# Shaping a nanobody against a bacterial aldoketomutase

The nanobody covers a patch of bacterial aldoketomutase made of two helices and the loops beside them, where hydrophobic side chains lie among exposed backbone groups and a few charged residues. All structures and binding effects described here are computed, not measured in a laboratory.

Target sequence: MQLAHTMIRVKDLDATLAFYTKFIGLKEVRRASIGDEATLVFLTDDAGAYHIELTHNHGVDEYELGNQFGHLAFYVDDLEPIVEKAETIGMWYRRSKPTMNSKYIFVKDPNGYDVEILEKKKG

Starting nanobody: QLQLVESGGGLVQAGGSLRLSCTASGSIKNMGWFRQGPGKEREFVAVQSTDGTSTEYVDSVKGRFTISRDNAKNTLYLQMNSLKSEDTAVYYCAAFKNNPFKIDYWGKGTRVTVSS

In silico complex, binder last:
């Protein structure tokens, strides 16, 4: 077994692409259509092994987020430049408490999904 | 319902300057500028933090455009210098609460045309 992708449904494909490619730093690697019903966009990191699929169902712009799904998470080498960028562009974020073993922030994507950005521990 | 009204668009020769204004109907924390060129997607241009101390620009306008705001007048400005034909677009004022990737309020836009 190898992890392939996680799919999320998106309200606004262009806004979601901007968040994951320009703020998070993923790259689009392929795009597909399911008839006239949906557009699928696959994003990956520099390693290229695992994808996030953005699915835009045409004509659907509202979803119920629910309370069972948690969040997506991304590693970064240094969290402080990301925090500075979030502050500069007016992005809300929540920091990890000082008592935690890991250093991270949470942001929200344009759909309201929680997104964790956590600092890799050094060697 | 926050309302945003842009002004200052028009026709200008390449190399010229324009200053855009956006007046908000009330106090708003985060404001920015977007633009949509002919046949293109709406794109980010500039954003300024509420205290005015931090700014961010798209690379293609750095050094040529300057964002500023007058909080007493609830007004955001975009000074556009050294204009190029690729700057031709409808320019939109935008306001958001806490996510610049999820704009809460849009203005109706002001057209900027840069002629050769």
């Amino acid at each position: 077994m190898q992890l392939a992708h996680t799919m999320i449904r998106v309200k606004d494909l262009d806004a979601t692409l901007a968040f994951y490619t320009k703020f998070i730093g993923l790259k689009e690697v392929r795009r597909a259509s399911i008839g006239d019903e949906a557009t699928l966009v696959f994003l990956t990191d520099d390693a290229g092994a695992y994808h996030i699929e953005l699915t835009h169902n045409h004509g659907v712009d509202e979803y119920e987020l629910g309370n069972q799904f948690g969040h997506l998470a991304f590693y970064v080498d240094d969290l402080e430049p990301i925090v500075e960028k979030a502050e500069t562009i007016g992005m809300w974020y929540r920091r990890s408490k000082p008592t935690m073993n890991s250093k991270y922030i949470f942001v929200k994507d344009p759909n309201g999904y929680d997104v964790e950005i956590l600092e890799k521990k050094k060697g | 319902q926050l309302q945003l009204v842009e002004s200052g668009g028009g026709l200008v020769q390449a190399g010229g300057s324009l200053r855009l204004s956006c007046t908000a109907s009330g106090s708003i924390k985060n404001m920015g500028w977007f633009r949509q060129g002919p046949g293109k997607e709406r794109e980010f241009v500039a954003v300024q933090s509420t205290d005015g101390t931090s700014t961010e620009y798209v690379d293609s306008v750095k050094g040529r455009f300057t964002i500023s705001r007058d909080n007493a007048k609830n007004t955001l400005y975009l000074q556009m210098n050294s204009l190029k034909s690729e700057d031709t677009a409808v320019y939109y004022c935008a306001a958001f609460k806490n996510n610049p990737f999820k704009i809460d309020y849009w203005g109706k836009g002001t057209r900027v045309t840069v002629s050769s």

Residues are numbered sequentially along each chain, not by an antibody scheme. Each mutant is made from, and compared with, the best design so far, called the reference.

## 1. Phe101→Met

Binder Phe101, in the CDR3 loop, nestles against target Ala18, Phe19, Phe23 and Met91. Is Phe101→Met bad news for binding?

Result: Yes, predicted binding falls sharply. No reliable binding pose emerges. Methionine is hydrophobic too, but its flexible chain probably cannot fill this site as a flat ring does.

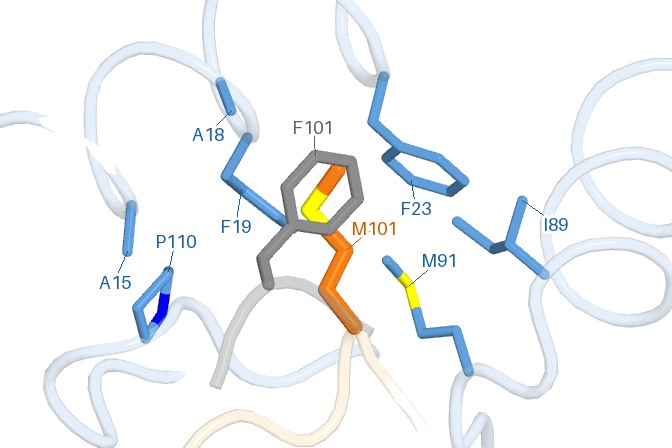
Phe101→Met, with the old side chain gray, the new one orange, and target residues including Phe19, Phe23 and Met91 blue. Each close-up shows one of several predicted models, with close polar atoms joined by dashes; the text follows the consensus of the predictions, so the two can differ.

## 2. Pro100→Trp

Binder Pro100 rests on target Ile89 and Met91. Before ordering Pro100→Trp, should I expect better or worse binding?

Result: Much worse, by prediction. The mutant cannot be placed with confidence. Losing proline may loosen the loop, and the bulky indole may fit poorly.

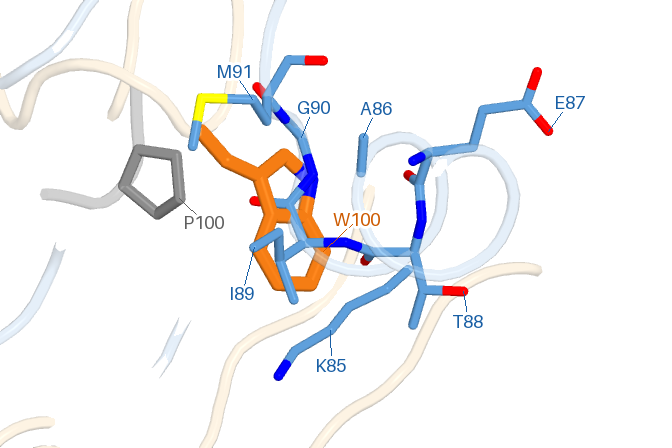
Pro100→Trp, overlaid on the reference pose, near target Ile89 and Met91.

## 3. Glu56→Gln

Binder Glu56, at the end of CDR2, lies against target Ile89. What is the likely effect of Glu56→Gln?

Result: Likely a large loss in binding. The modelled complex becomes uncertain. Glutamine keeps the shape but drops the charge, so charge may matter, although the Ile89 contact does not explain why.

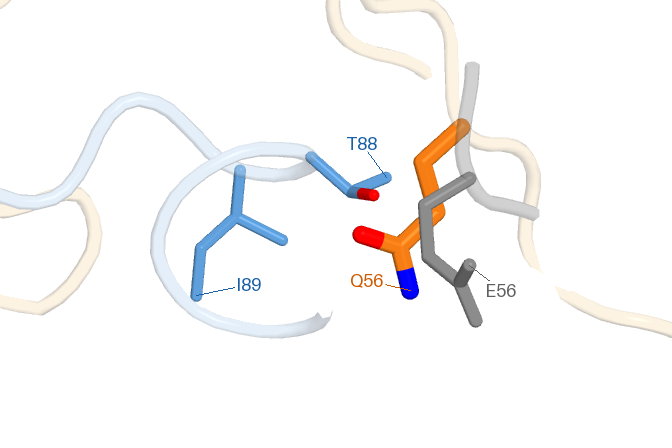
Glu56→Gln beside target Thr88 and Ile89.

## 4. Asn99→Phe

Binder Asn99, in CDR3, hydrogen-bonds to the backbone of target Lys108. In which direction does Asn99→Phe shift affinity?

Result: Downward; predicted affinity drops steeply. No dependable arrangement is found, plausibly because a phenyl ring cannot replace the amide's hydrogen bond.

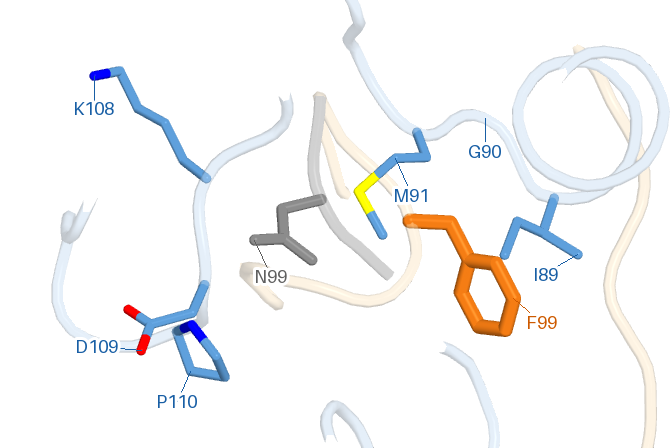
Asn99→Phe, overlaid on the reference pose, near target Met91 and Lys108.

## 5. Asn98→Trp

Binder Asn98 leans on target Trp92, and their backbones share a hydrogen bond. Were the binder to carry Asn98→Trp, how would it fare?

Result: Likely far worse than the reference. Its position on the target is unresolved. The larger side chain may prevent the backbones from pairing.

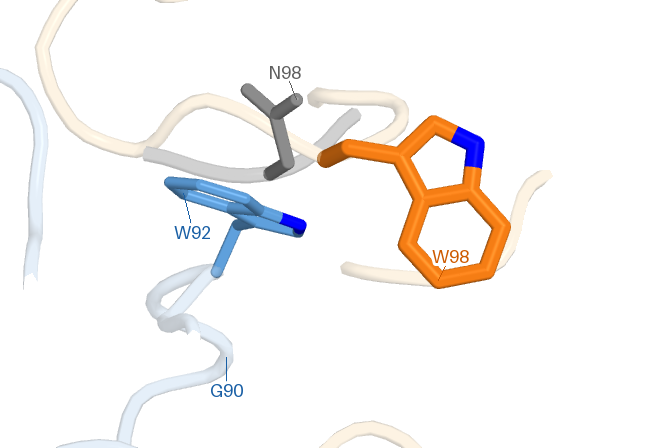
Asn98→Trp, overlaid on the reference pose, beside target Gly90 and Trp92.

## 6. Asn98→Tyr

Asn98→Tyr puts a single aromatic ring where the binder pairs with target Trp92. May I ask whether that is bad news?

Result: Yes, binding is predicted to be far weaker. No convincing complex forms. As with tryptophan, the ring may disturb the local loop shape.

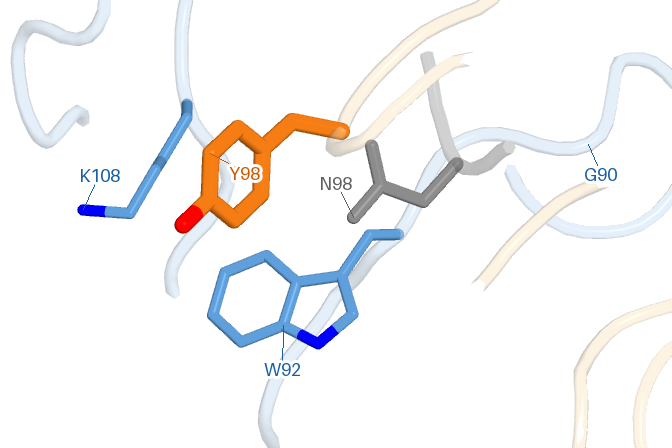
Asn98→Tyr with target Gly90, Trp92 and Lys108.

## 7. Asn98→Val

Asn98→Val gives the binder a compact, branched side chain at its contact with target Trp92. If I order it, should I expect better or worse binding?

Result: Worse; computed binding drops heavily. The pose is again unreliable, so bulk alone is an unlikely explanation. All three replacements may lose a loop conformation that asparagine supports.

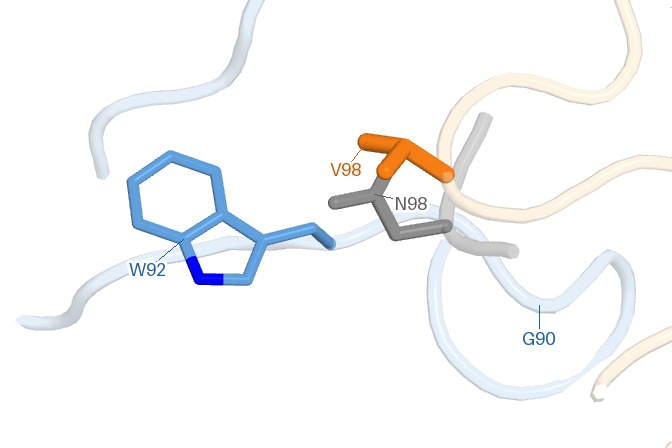
Asn98→Val beside target Gly90 and Trp92.

## 8. Thr55→Ala

Binder Thr55, in CDR2, only grazes target Thr88. What is the likely effect of Thr55→Ala?

Result: Likely a large gain in binding, and this mutant becomes the reference. Ala55 itself still makes little contact. However, binder Ser49 now packs against target Thr88 and forms a backbone-to-backbone hydrogen bond with it, while binder Ser54 also hydrogen-bonds to Thr88. Trimming the branched threonine may let these neighbors settle onto the end of the helix.

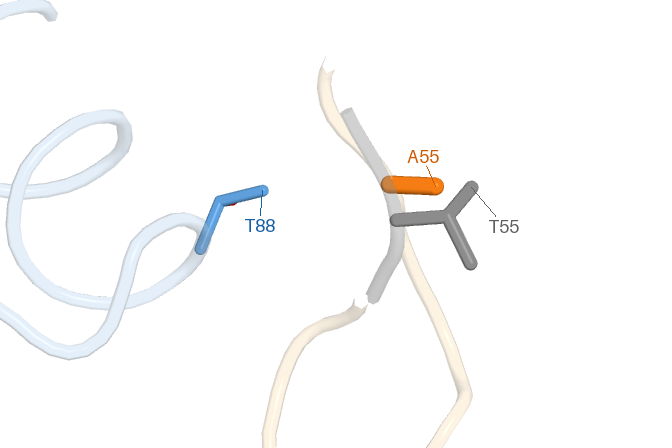
Thr55→Ala beside target Thr88.

## 9. Asn99→Asp

In the Ala55 reference, binder Asn99 touches target Met91 and hydrogen-bonds to the Lys108 backbone. Which way does Asn99→Asp move affinity?

Result: Downward, by a wide predicted margin. No trustworthy pose results. Like phenylalanine, charged aspartate lacks a side-chain hydrogen-bond donor, which suggests that the target backbone needs one here.

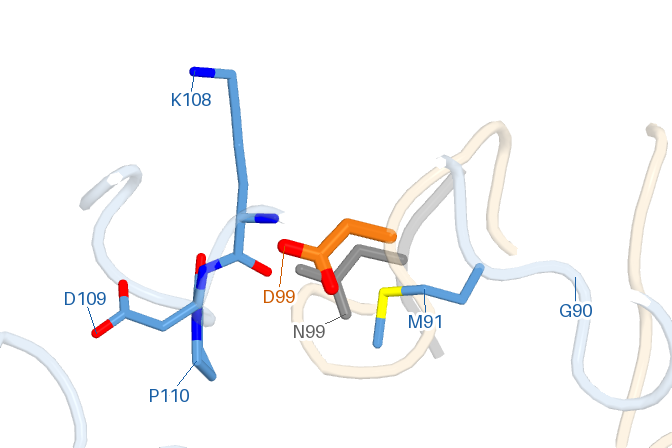
Asn99→Asp, overlaid on the reference pose, near target Met91, Lys108 and Asp109.

## 10. Asn30→Asp

Binder Asn30, in CDR1, brushes target Gly90. How would a binder carrying Asn30→Asp fare?

Result: Likely far worse than the reference. Its placement is uncertain. A negative charge near backbone carbonyls could be unfavorable, but so slight an original contact explains little.

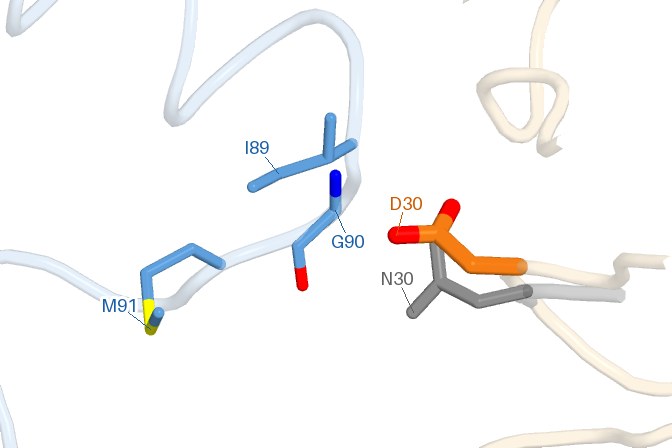
Asn30→Asp, overlaid on the reference pose, near target Ile89, Gly90 and Met91.

## 11. Asn30→Thr

Asn30→Thr keeps the binder neutral and polar at its light contact with target Gly90. Is this bad news for binding?

Result: Yes, a large loss is predicted. The mutant has no well-defined pose. Added charge therefore cannot account for both results, and asparagine may help organize the binder's own loops.

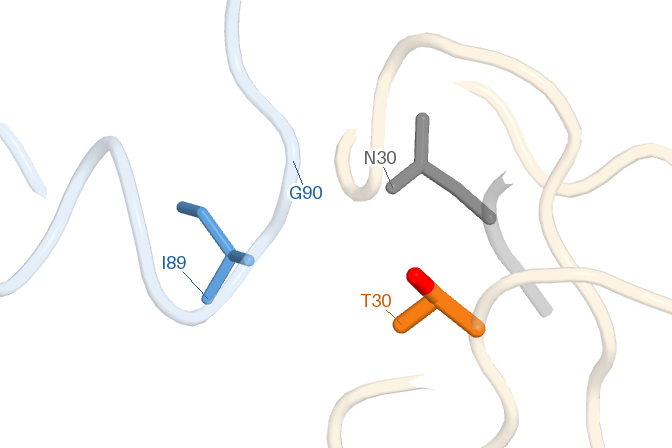
Asn30→Thr beside target Ile89 and Gly90.

## 12. Asn30→Phe

Asn30→Phe places a large ring where the binder just reaches target Gly90. I am weighing an order: is binding better or worse?

Result: Far worse, according to the prediction. Phe30 does pack against Gly90, so the contacts do not explain the loss. A structural role for asparagine would fit all three replacements.

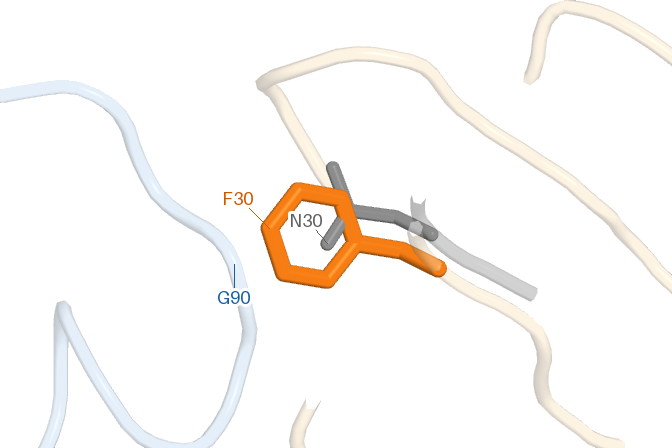
Asn30→Phe beside target Gly90.

## 13. Glu56→Gly

Glu56→Gly removes a binder side chain that rests on target Ile89. What is its likely effect?

Result: Likely a large loss in binding. Gly56 merely skims target Thr88, and binder Ser49 loses its packing and backbone bond there. Binder Glu41 no longer sits near the like-charged target Asp14, but that apparently does not compensate. Glutamate may help hold this side of the binder in position.

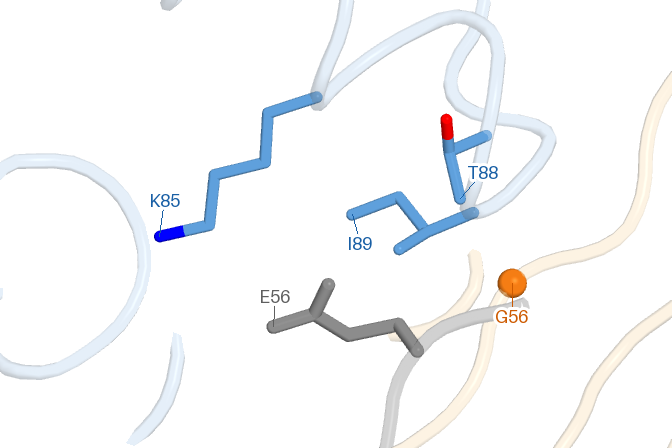
Glu56→Gly with target Lys85, Thr88 and Ile89.

## 14. Pro100→Phe

Binder Pro100 contacts target Ile89 and Met91. In which direction does Pro100→Phe shift affinity?

Result: Downward; expected affinity falls substantially. Phe100 keeps both contacts and binder Glu56 gains one with target Thr88, but binder Lys102 leaves target Pro110. Together with the tryptophan mutant, this suggests that proline's compact, rigid ring matters more than extra hydrophobic surface.

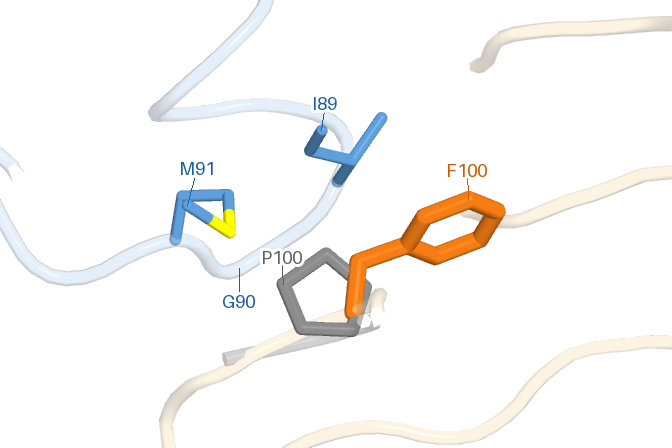
Pro100→Phe with target Ile89, Gly90 and Met91.

## 15. Glu56→Tyr

Binder Glu56 sits against target Ile89. Were the binder to carry Glu56→Tyr, how would it compare?

Result: Likely worse than the reference. Tyr56 touches target Lys85 as well as Ile89, but binder Ser49 and Ser54 lose their hydrogen bonds to target Thr88, and Ser49 loses its packing. The ring's added contact may partly offset the loss of glutamate, which would explain a milder drop than with glutamine or glycine.

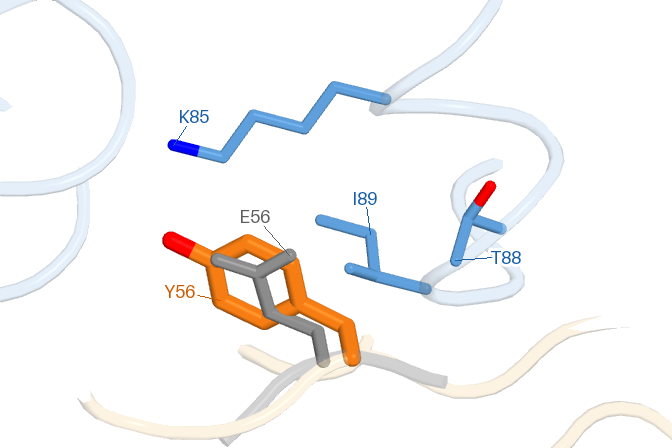
Glu56→Tyr with target Lys85, Thr88 and Ile89.

## 16. Phe96→Trp

Binder Phe96, early in CDR3, lies over target Ile89 and Gly90. Is Phe96→Trp bad news for binding?

Result: No, predicted binding improves, and this mutant becomes the reference. Trp96 hydrogen-bonds to the backbone of Ile89 and Gly90. Binder Asn30 now packs against Gly90, while binder Asn99 loses its contact with target Met91. The indole probably suits this exposed backbone because it adds an NH donor while remaining aromatic.

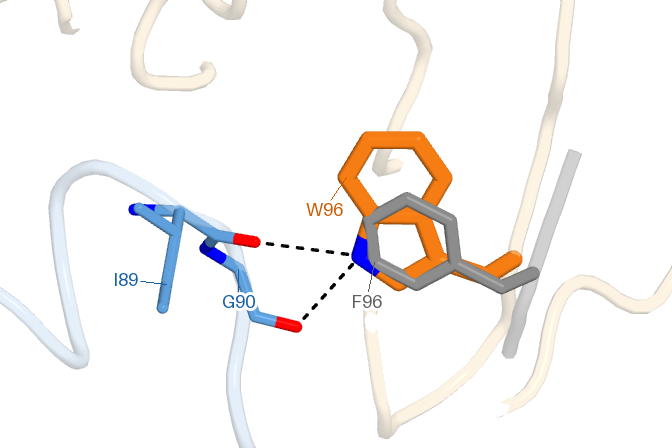
Phe96→Trp beside target Ile89 and Gly90.

## What does this target want from a binder?

The best design carries Thr55→Ala and Phe96→Trp. It is predicted to bind far better than the start, with moderate confidence in its modelled interface.

Final nanobody: QLQLVESGGGLVQAGGSLRLSCTASGSIKNMGWFRQGPGKEREFVAVQSTDGTSAEYVDSVKGRFTISRDNAKNTLYLQMNSLKSEDTAVYYCAAWKNNPFKIDYWGKGTRVTVSS

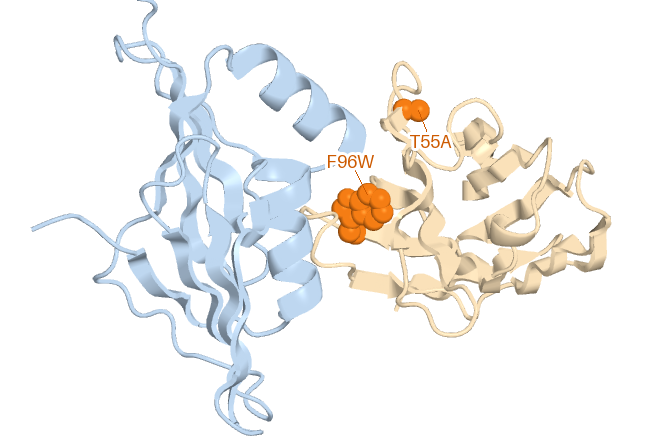
The final complex, with the target pale blue, the binder pale orange, and the Ala55 and Trp96 side chains as orange spheres.

The predictions favor a hydrophobic center, with the ring of binder Phe101 against target Ala18, Phe19, Phe23 and Met91, and compact Pro100 against Ile89 and Met91. Around it, they favor hydrogen bonds to the target's backbone: from binder Trp96 to Ile89 and Gly90, from Asn98 to Trp92, and from Asn99 to Lys108.

At the helix end, they favor a small alanine at binder position 55, with Ser49 and Ser54 meeting target Thr88, and Val47 and Glu56 meeting Ile89. Binder Glu56 and Asn30 each outperform every replacement tried.

The predictions argue against bulky aromatics at binder positions 30 and 98 to 100, and against removing the donor at 99 or the ring at 101. Even similarly sized replacements at 30, 56, 98 and 99 carry large predicted costs.